# Reading a nanobody interface with a DUF5753 domain-containing protein

The target, a DUF5753 domain-containing protein from Actinomycetes (possibly just one domain of it): MGVDVVLVRVERKGTSPKRRHARQVAVVLDTQDRFARLCVSSSLPMLSRADPYGTLVLTRQETNQFVSEVEAESVRSEDPELKDLLGEVLGLARCCEAQEGSELRLEGD

The starting binder, a nanobody of 114 residues: DVQLQESGGGLVQAGGSLRLSCAASGSISSFKSMGWWRQAPGKEREFVARIFRNGTTFLADSVKGRFTISIDSAENTLALQMNRLKPEDTAVYYCFAVNDPMYWGQGTQVTVSS

Co-folded model of the target and the binder:
Amino acid sequence: MGVDVVLVRVERKGTSPKRRHARQVAVVLDTQDRFARLCVSSSLPMLSRADPYGTLVLTRQETNQFVSEVEAESVRSEDPELKDLLGEVLGLARCCEAQEGSELRLEGD
Amino acid sequence: DVQLQESGGGLVQAGGSLRLSCAASGSISSFKSMGWWRQAPGKEREFVARIFRNGTTFLADSVKGRFTISIDSAENTLALQMNRLKPEDTAVYYCFAVNDPMYWGQGTQVTVSS
């Protein structure tokens, strides 16, 4: 049921929109379903959209809001394992914000 | 536009039961998930329960074993059965639904007296 956080680089080959190529650059695996449980129980706009049974692709603007939400949850949490996981998630999300042509994907099972 | 309307709130003695309903203006089967949040005065909104389209349910630890979430497709409603209510369950209960964007109801008051 976990929700993995995947950093993807999207490249266009040629001029055709159908020839876009997406390459996984990095992933934070949601072992033990900690991130999924946080998302399911969240009322925050981006975290609550995560789907443990599907894929959510965030735009760069949506990723900015996602970063703010994960930061807030990291500060609030008293679970050191969750804090460590959220730190890794923040790392990928911030890379996505900094890199044109990147996407952040929240991938459920 | 989806509109959600909660009903079933009210005043109940501790140990009692209430059943909340949430009616949707659109087909409830089109949502990825639905659920309930609650907010007590002076506190942050708190997750209560969520049900996904595949039938999987999640409940907050504070209500596990006491609350049950369900969908009635024939009535096009989401329900929350609340048993063994405690004064700590006193709050405004909000229905929500997710189909990008999220939709919220107006809330229904539940008051549990000791």

All structures and binding effects described here are computed, not measured in a laboratory. Residues are numbered sequentially along each chain, not by an antibody scheme.

The site lies mainly in the helices and loops between target C39 and Y53. In the starting design, the binder's CDR2 covers one side. Its R50 hydrogen-bonds to the backbone of target V40 and S48, while its F52, T56 and F58 share a largely hydrophobic surface formed by target M1, V40, P52 and Y53. The binder's framework residues W37, F47 and W104 lie against the target's serine run, S41 to S43. From CDR3, D100 forms a salt bridge with target R49, and M102 rests on target S48.

Every mutation is in the binder, and each mutant is built on, and compared with, the best design so far.

## Binder positions 100 and 58

Is the D100S mutant worth synthesizing if the goal is tighter binding? Probably not; predicted binding looks about the same. Serine gives up the salt bridge with target R49 but stays in touch with it through a backbone hydrogen bond. This suggests that a neutral polar contact can stand in for the charge pair. The binder keeps D100.

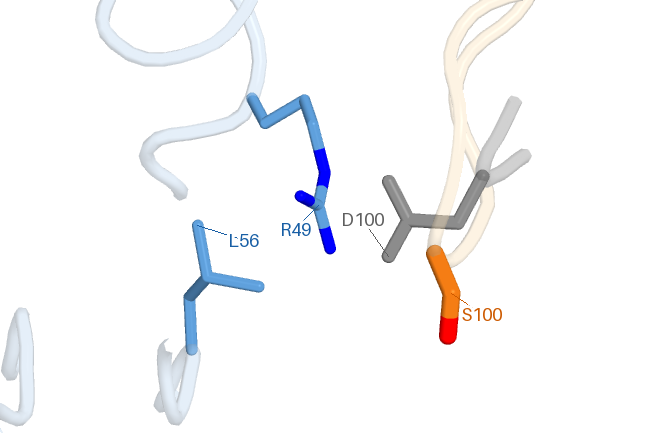
D100S beside target R49 and L56, with the old side chain in gray, the new one in orange and target residues in blue. In every panel, a dashed line is a polar contact in that particular model; the text goes by what most predictions agree on, which may be fewer bonds.

What do F58I and D100E together do to binding? They are predicted to weaken it. Beforehand, binder F58 lies against target M1 and V40, and D100 pairs with target R49. The mutant has no reliable pose from which to read new contacts. Glutamate keeps the charge while isoleucine removes an aromatic ring, but this pair alone cannot show which matters. Neither is kept.

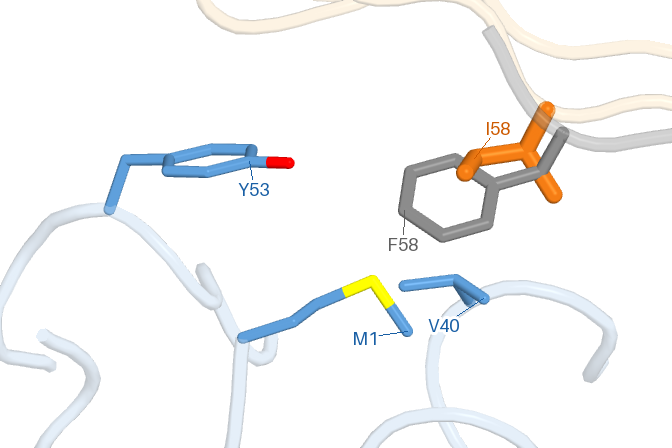
The F58I mutation of the pair, with target M1, V40 and Y53.

Assume F58I is introduced alone. Is binding predicted to drop? Yes, and steeply. Again the binder cannot be placed with confidence. Isoleucine is hydrophobic too, so the likely problem is shape: a shorter, branched side chain may not cover target M1 and V40 as a flat ring does. F58I could thus account for the previous loss, though the contacts do not explain why the pair suffers less. F58 stays.

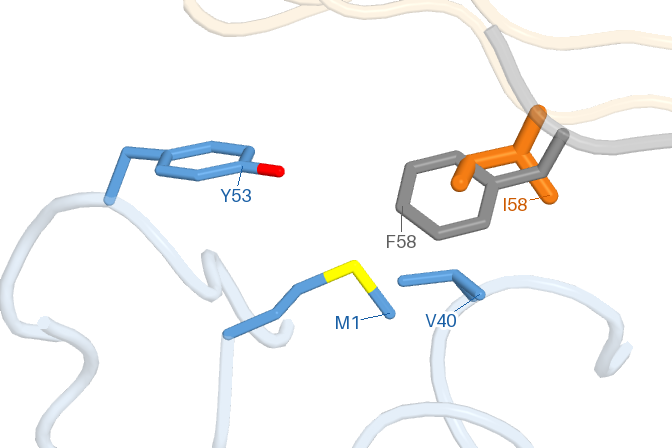
F58I with target M1, V40 and Y53.

## CDR2 and the surface around target V40 and Y53

Is a mutant with R50P and N54I worth making for tighter binding? No, it is predicted to bind far worse, and it has no dependable pose. Binder R50 lies against target V40 and bonds to the target backbone, whereas binder N54 only grazes target Y53. Proline cannot donate those hydrogen bonds and may distort its own strand. That makes R50P the likelier cause, although the mutations are not separated. Both are dropped.

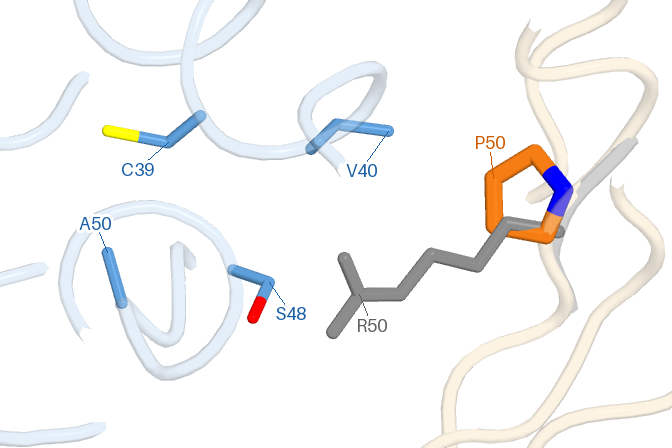
R50P laid onto the earlier design's pose, with target C39, V40, S48 and A50.

What do R50T and N54A do to binding? They greatly weaken it in the prediction, leaving the binder's placement uncertain. Threonine is polar and comfortable in a strand, but it is probably too short to reach the backbone of target V40 and S48 as arginine does. A contribution from N54A cannot be excluded. The starting sequence remains the best design so far.

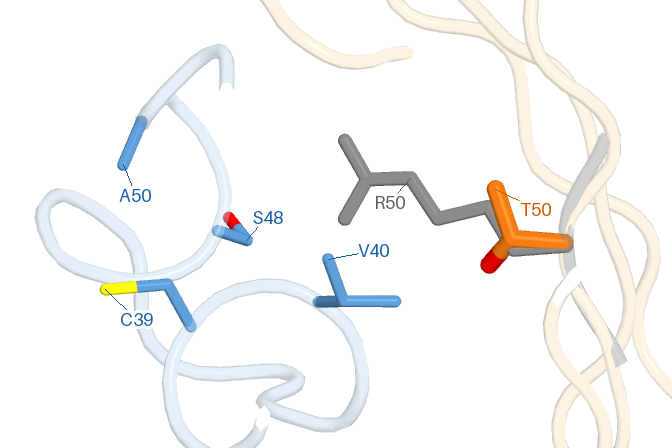
R50T laid onto the earlier design's pose, with target C39, V40, S48 and A50.

Suppose T56G is introduced. Is binding predicted to drop? No, it is predicted to rise. Threonine rests against target Y53, and glycine hardly reaches it. However, binder F58 now meets target P52 and Y53, and binder F52 gains target D51. Removing the side chain plausibly lets these rings settle closer to the target loop, so a contact can be worth losing if its neighbors benefit. T56G is carried forward.

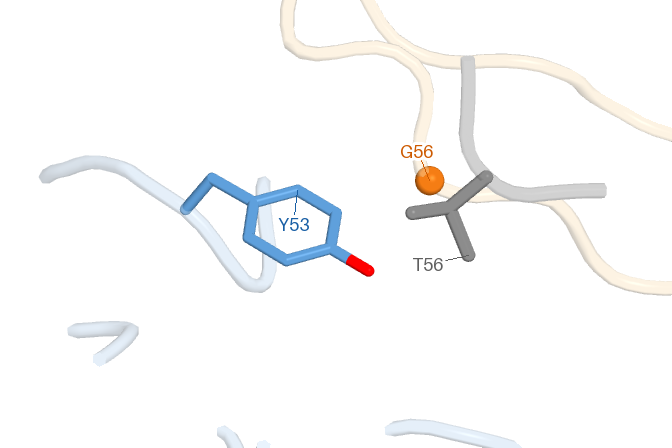
T56G beside target Y53.

Would F52Y be worth synthesizing for a tighter grip? Probably not; computed binding is essentially unchanged. Tyrosine covers target V40, D51, P52 and Y53 just as phenylalanine does, which suggests that the ring does the work. Binder R50 picks up a hydrogen bond to the backbone of target C39, and binder V98 meets target R49, with no evident benefit. F52 stays.

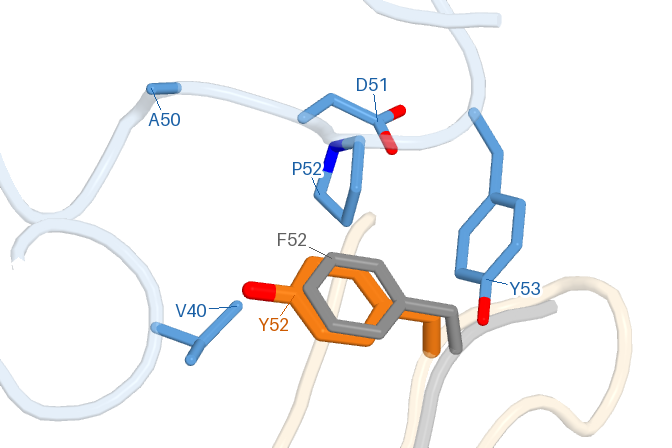
F52Y among target V40, A50, D51, P52 and Y53.

## The CDRs and the target stretch from V40 to R49

What do F31L and M102R do to binding? Together they are predicted to strengthen it. Binder position 31, in CDR1, makes no lasting target contact with either side chain. At position 102, methionine's contact with target S48 gives way to an arginine that hydrogen-bonds to the backbone of target S43 and lies against P45. Binder F96 also gains target S43, and binder V98 gains target R49. The contacts point toward arginine, but this pair cannot assign the credit. Both mutations are carried forward.

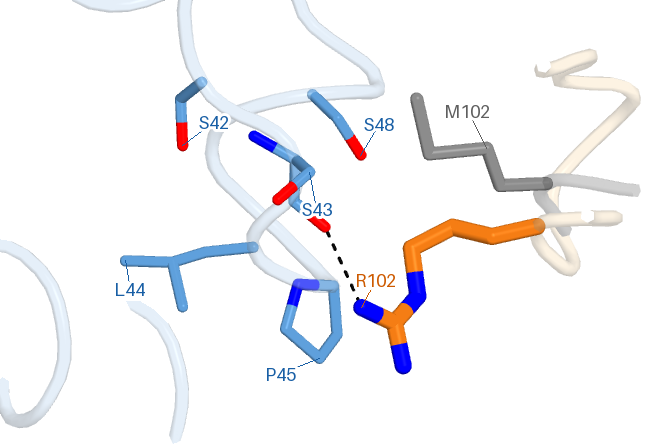
M102R with target S42, S43, L44, P45 and S48.

Assume D100V is introduced. Is binding expected to fall? Yes, it is predicted to fall. The salt bridge disappears and valine scarcely meets target R49; a new contact between binder R102 and target L44 does not compensate. Since serine also lacks the charge yet holds level in the starting design, the likely cost is placing a nonpolar group beside a charged one. D100 stays.

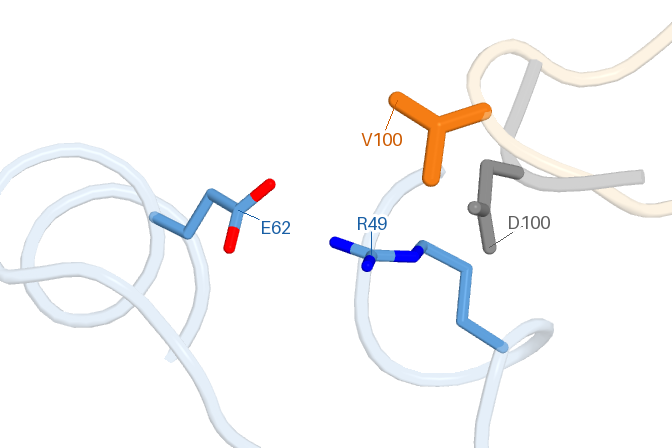
D100V with target R49 and E62.

Is the mutant combining R50L and F58Y worth synthesizing? No, its predicted binding is far weaker, and no trustworthy pose emerges. Leucine cannot reproduce arginine's hydrogen bonds to the backbone of target V40 and S48. Tyrosine adds a hydroxyl to the ring that covers target M1, V40, P52 and Y53. Either change could contribute, and neither is kept.

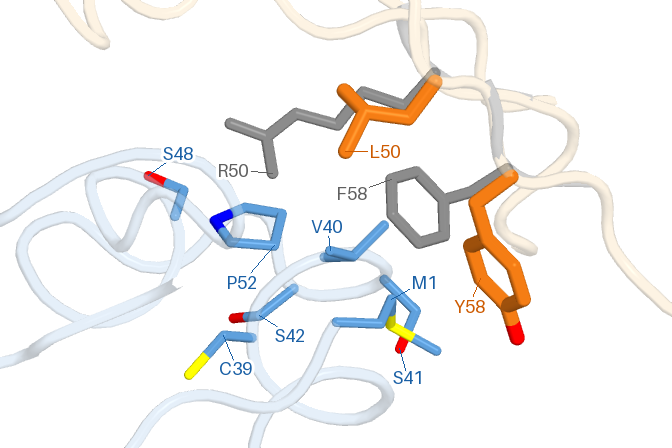
R50L and F58Y laid onto the earlier design's pose, with target residues including M1, C39, V40, S48 and P52.

What does P101G do to binding? It strengthens predicted binding. Neither proline nor glycine makes a steady target contact here, so the contacts do not explain the gain. One possibility is that a more flexible backbone between binder D100 and R102 lets them engage the target with less strain. P101G joins the best design so far.

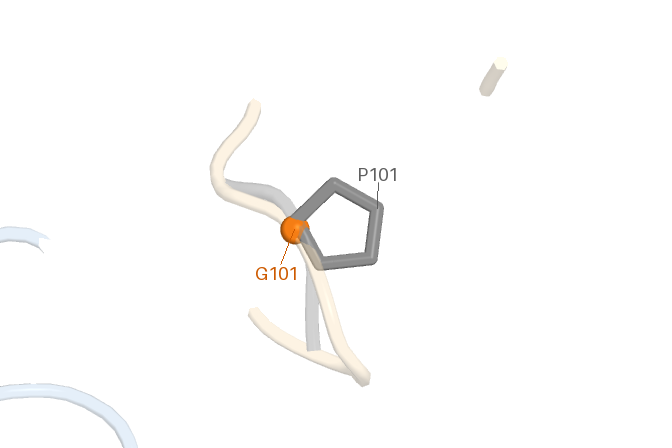
P101G, with no target residue close enough to be drawn.

If I28V is introduced, is binding predicted to drop? No, it is predicted to stay level. This CDR1 position has no lasting target contact before or after, so trimming a small hydrophobic group plausibly matters little. Binder D100 gains some packing against target R49 without shifting the outcome. I28 stays.

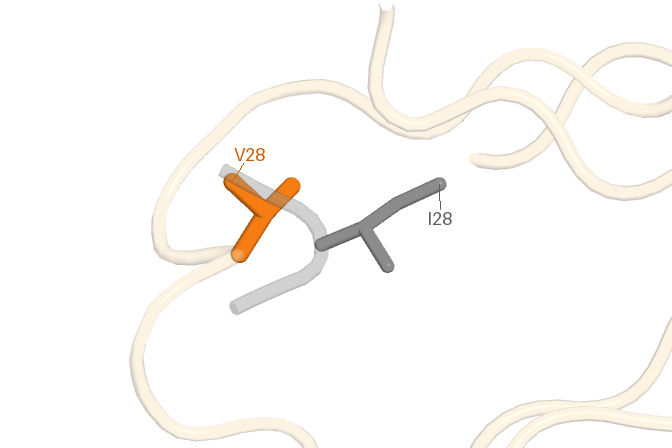
I28V, with the old binder laid onto the new pose and no target residue near enough to be drawn.

Is R102M worth making if the goal is tighter binding? No, it is expected to bind worse. Methionine touches target S43 but loses the hydrogen bond to its backbone and the contact with P45. Binder F96 parts from target S43, and binder F58 from target M1. Binder R50 also loses a bond to the backbone of target C39, which the best design so far has by now acquired. A new backbone hydrogen bond between binder D100 and target R49 does not offset this. The reversal isolates position 102 and supports a real contribution from arginine, which stays.

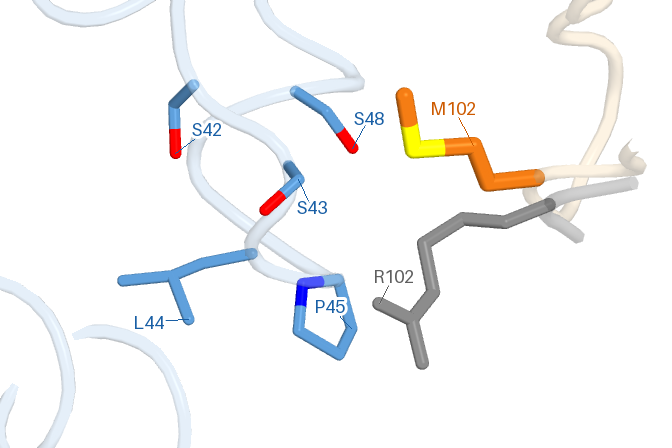
R102M with target S42, S43, L44, P45 and S48.

## The binder's charged side chains and F58

What do F58V and D100W do to binding? They weaken it in the prediction. Valine keeps target V40 but no longer reaches M1, P52 or Y53, and tryptophan only brushes target R49 where aspartate forms a salt bridge. Binder R50 also loses its bond to target C39, and binder V98 its contact with target S48. Both mutations echo earlier losses at these positions, but their shares cannot be separated. Neither is kept.

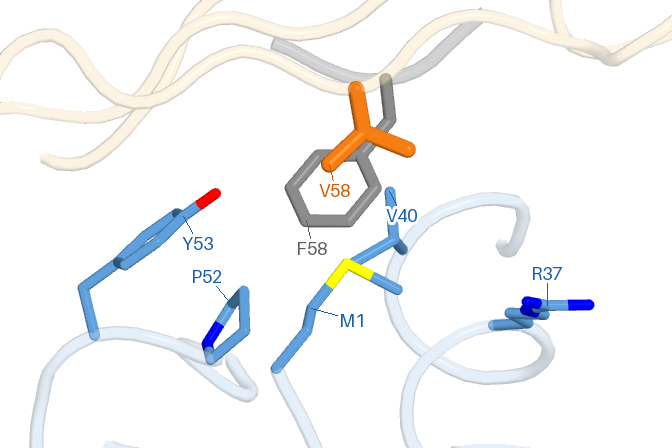
F58V with target M1, R37, V40, P52 and Y53.

Assume D100R is introduced. Is binding predicted to drop? No, it is predicted to hold steady. The new arginine brings a positive charge close to target R49, but it also forms a salt bridge with target E62. The attraction may roughly cancel the repulsion, since a long side chain can find a partner that a short one cannot. D100 stays.

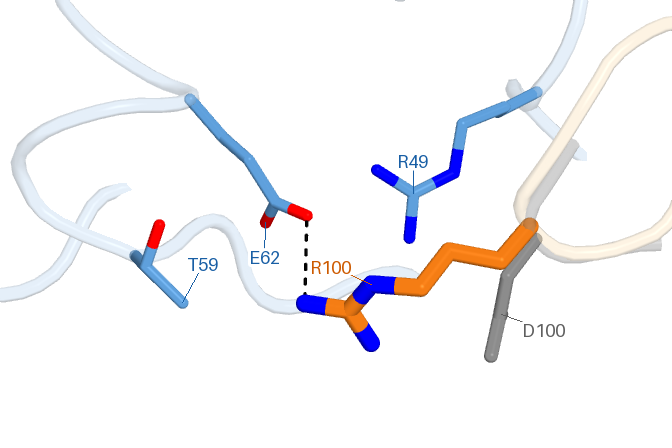
D100R with target R49, T59 and E62.

Is the R50Y mutant worth synthesizing? No, it is predicted to bind far worse, with no reliable placement on the target. Arginine donates hydrogen bonds to the backbone of target C39, V40 and S48, an arrangement that a rigid ring with one hydroxyl probably cannot match. Because this mutation comes alone, it ties the loss directly to position 50. R50 stays.

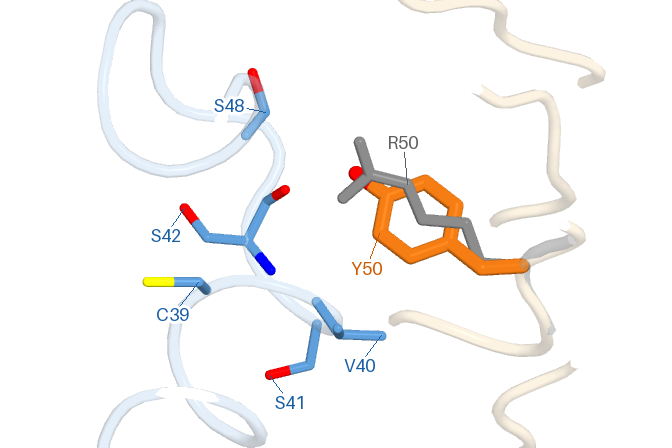
R50Y laid onto the earlier design's pose, with target C39, V40, S41, S42 and S48.

What does R102L do to binding? It is predicted to weaken it. Leucine still rests on target P45, but the hydrogen bond to the backbone of S43 is gone. Binder F96 loses target S43 and S48, and binder R50 loses its bond to target C39. As with methionine, hydrophobic contact alone seems unable to replace arginine's polar tip. R102 stays.

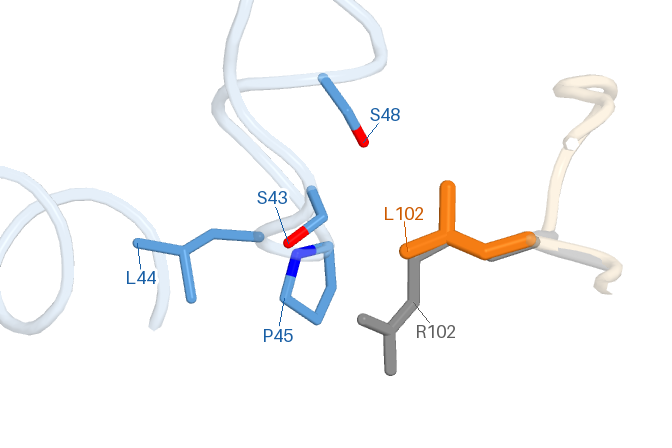
R102L with target S43, L44, P45 and S48.

## The interface as a whole

The best design overall carries F31L, T56G, P101G and M102R. It is predicted to bind far better than the starting nanobody, and its interface is modelled with confidence.

Its sequence is: DVQLQESGGGLVQAGGSLRLSCAASGSISSLKSMGWWRQAPGKEREFVARIFRNGGTFLADSVKGRFTISIDSAENTLALQMNRLKPEDTAVYYCFAVNDGRYWGQGTQVTVSS

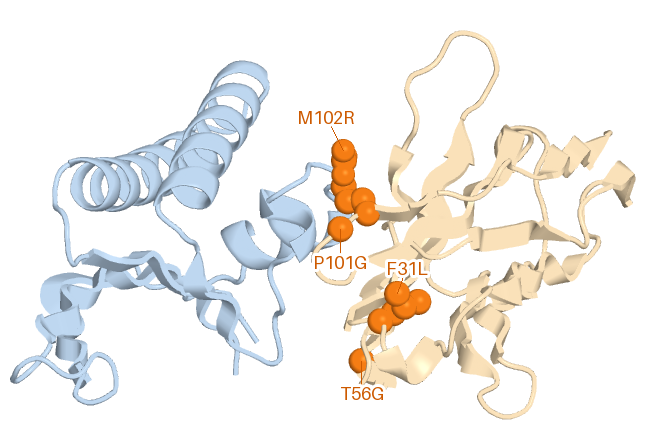
The final complex, with the target in pale blue, the binder in pale orange and the side chains that differ from the start as orange spheres.

What does this target want from a binder? The predictions favor arginines that reach its backbone: binder R50 for target C39, V40 and S48, and binder R102 for target S43. They favor aromatic rings at binder positions 52 and 58 over the patch around target V40, P52 and Y53. Phenylalanine or tyrosine serves at 52, while only phenylalanine has support at 58. Binder W37, F47, N54, F96, V98 and W104 complete the contact surface, though none is varied alone.

The predictions also favor glycine at binder positions 56 and 101, perhaps for the room and flexibility it gives neighboring residues. Position 100 appears to need polarity more than a particular charge, accepting aspartate, serine or arginine beside target R49. Binder L31 has no demonstrated benefit of its own.

The changes to avoid, by these predictions, are replacing R50, exchanging the ring of F58 for a branched aliphatic side chain, and putting hydrophobic residues at binder positions 100 or 102.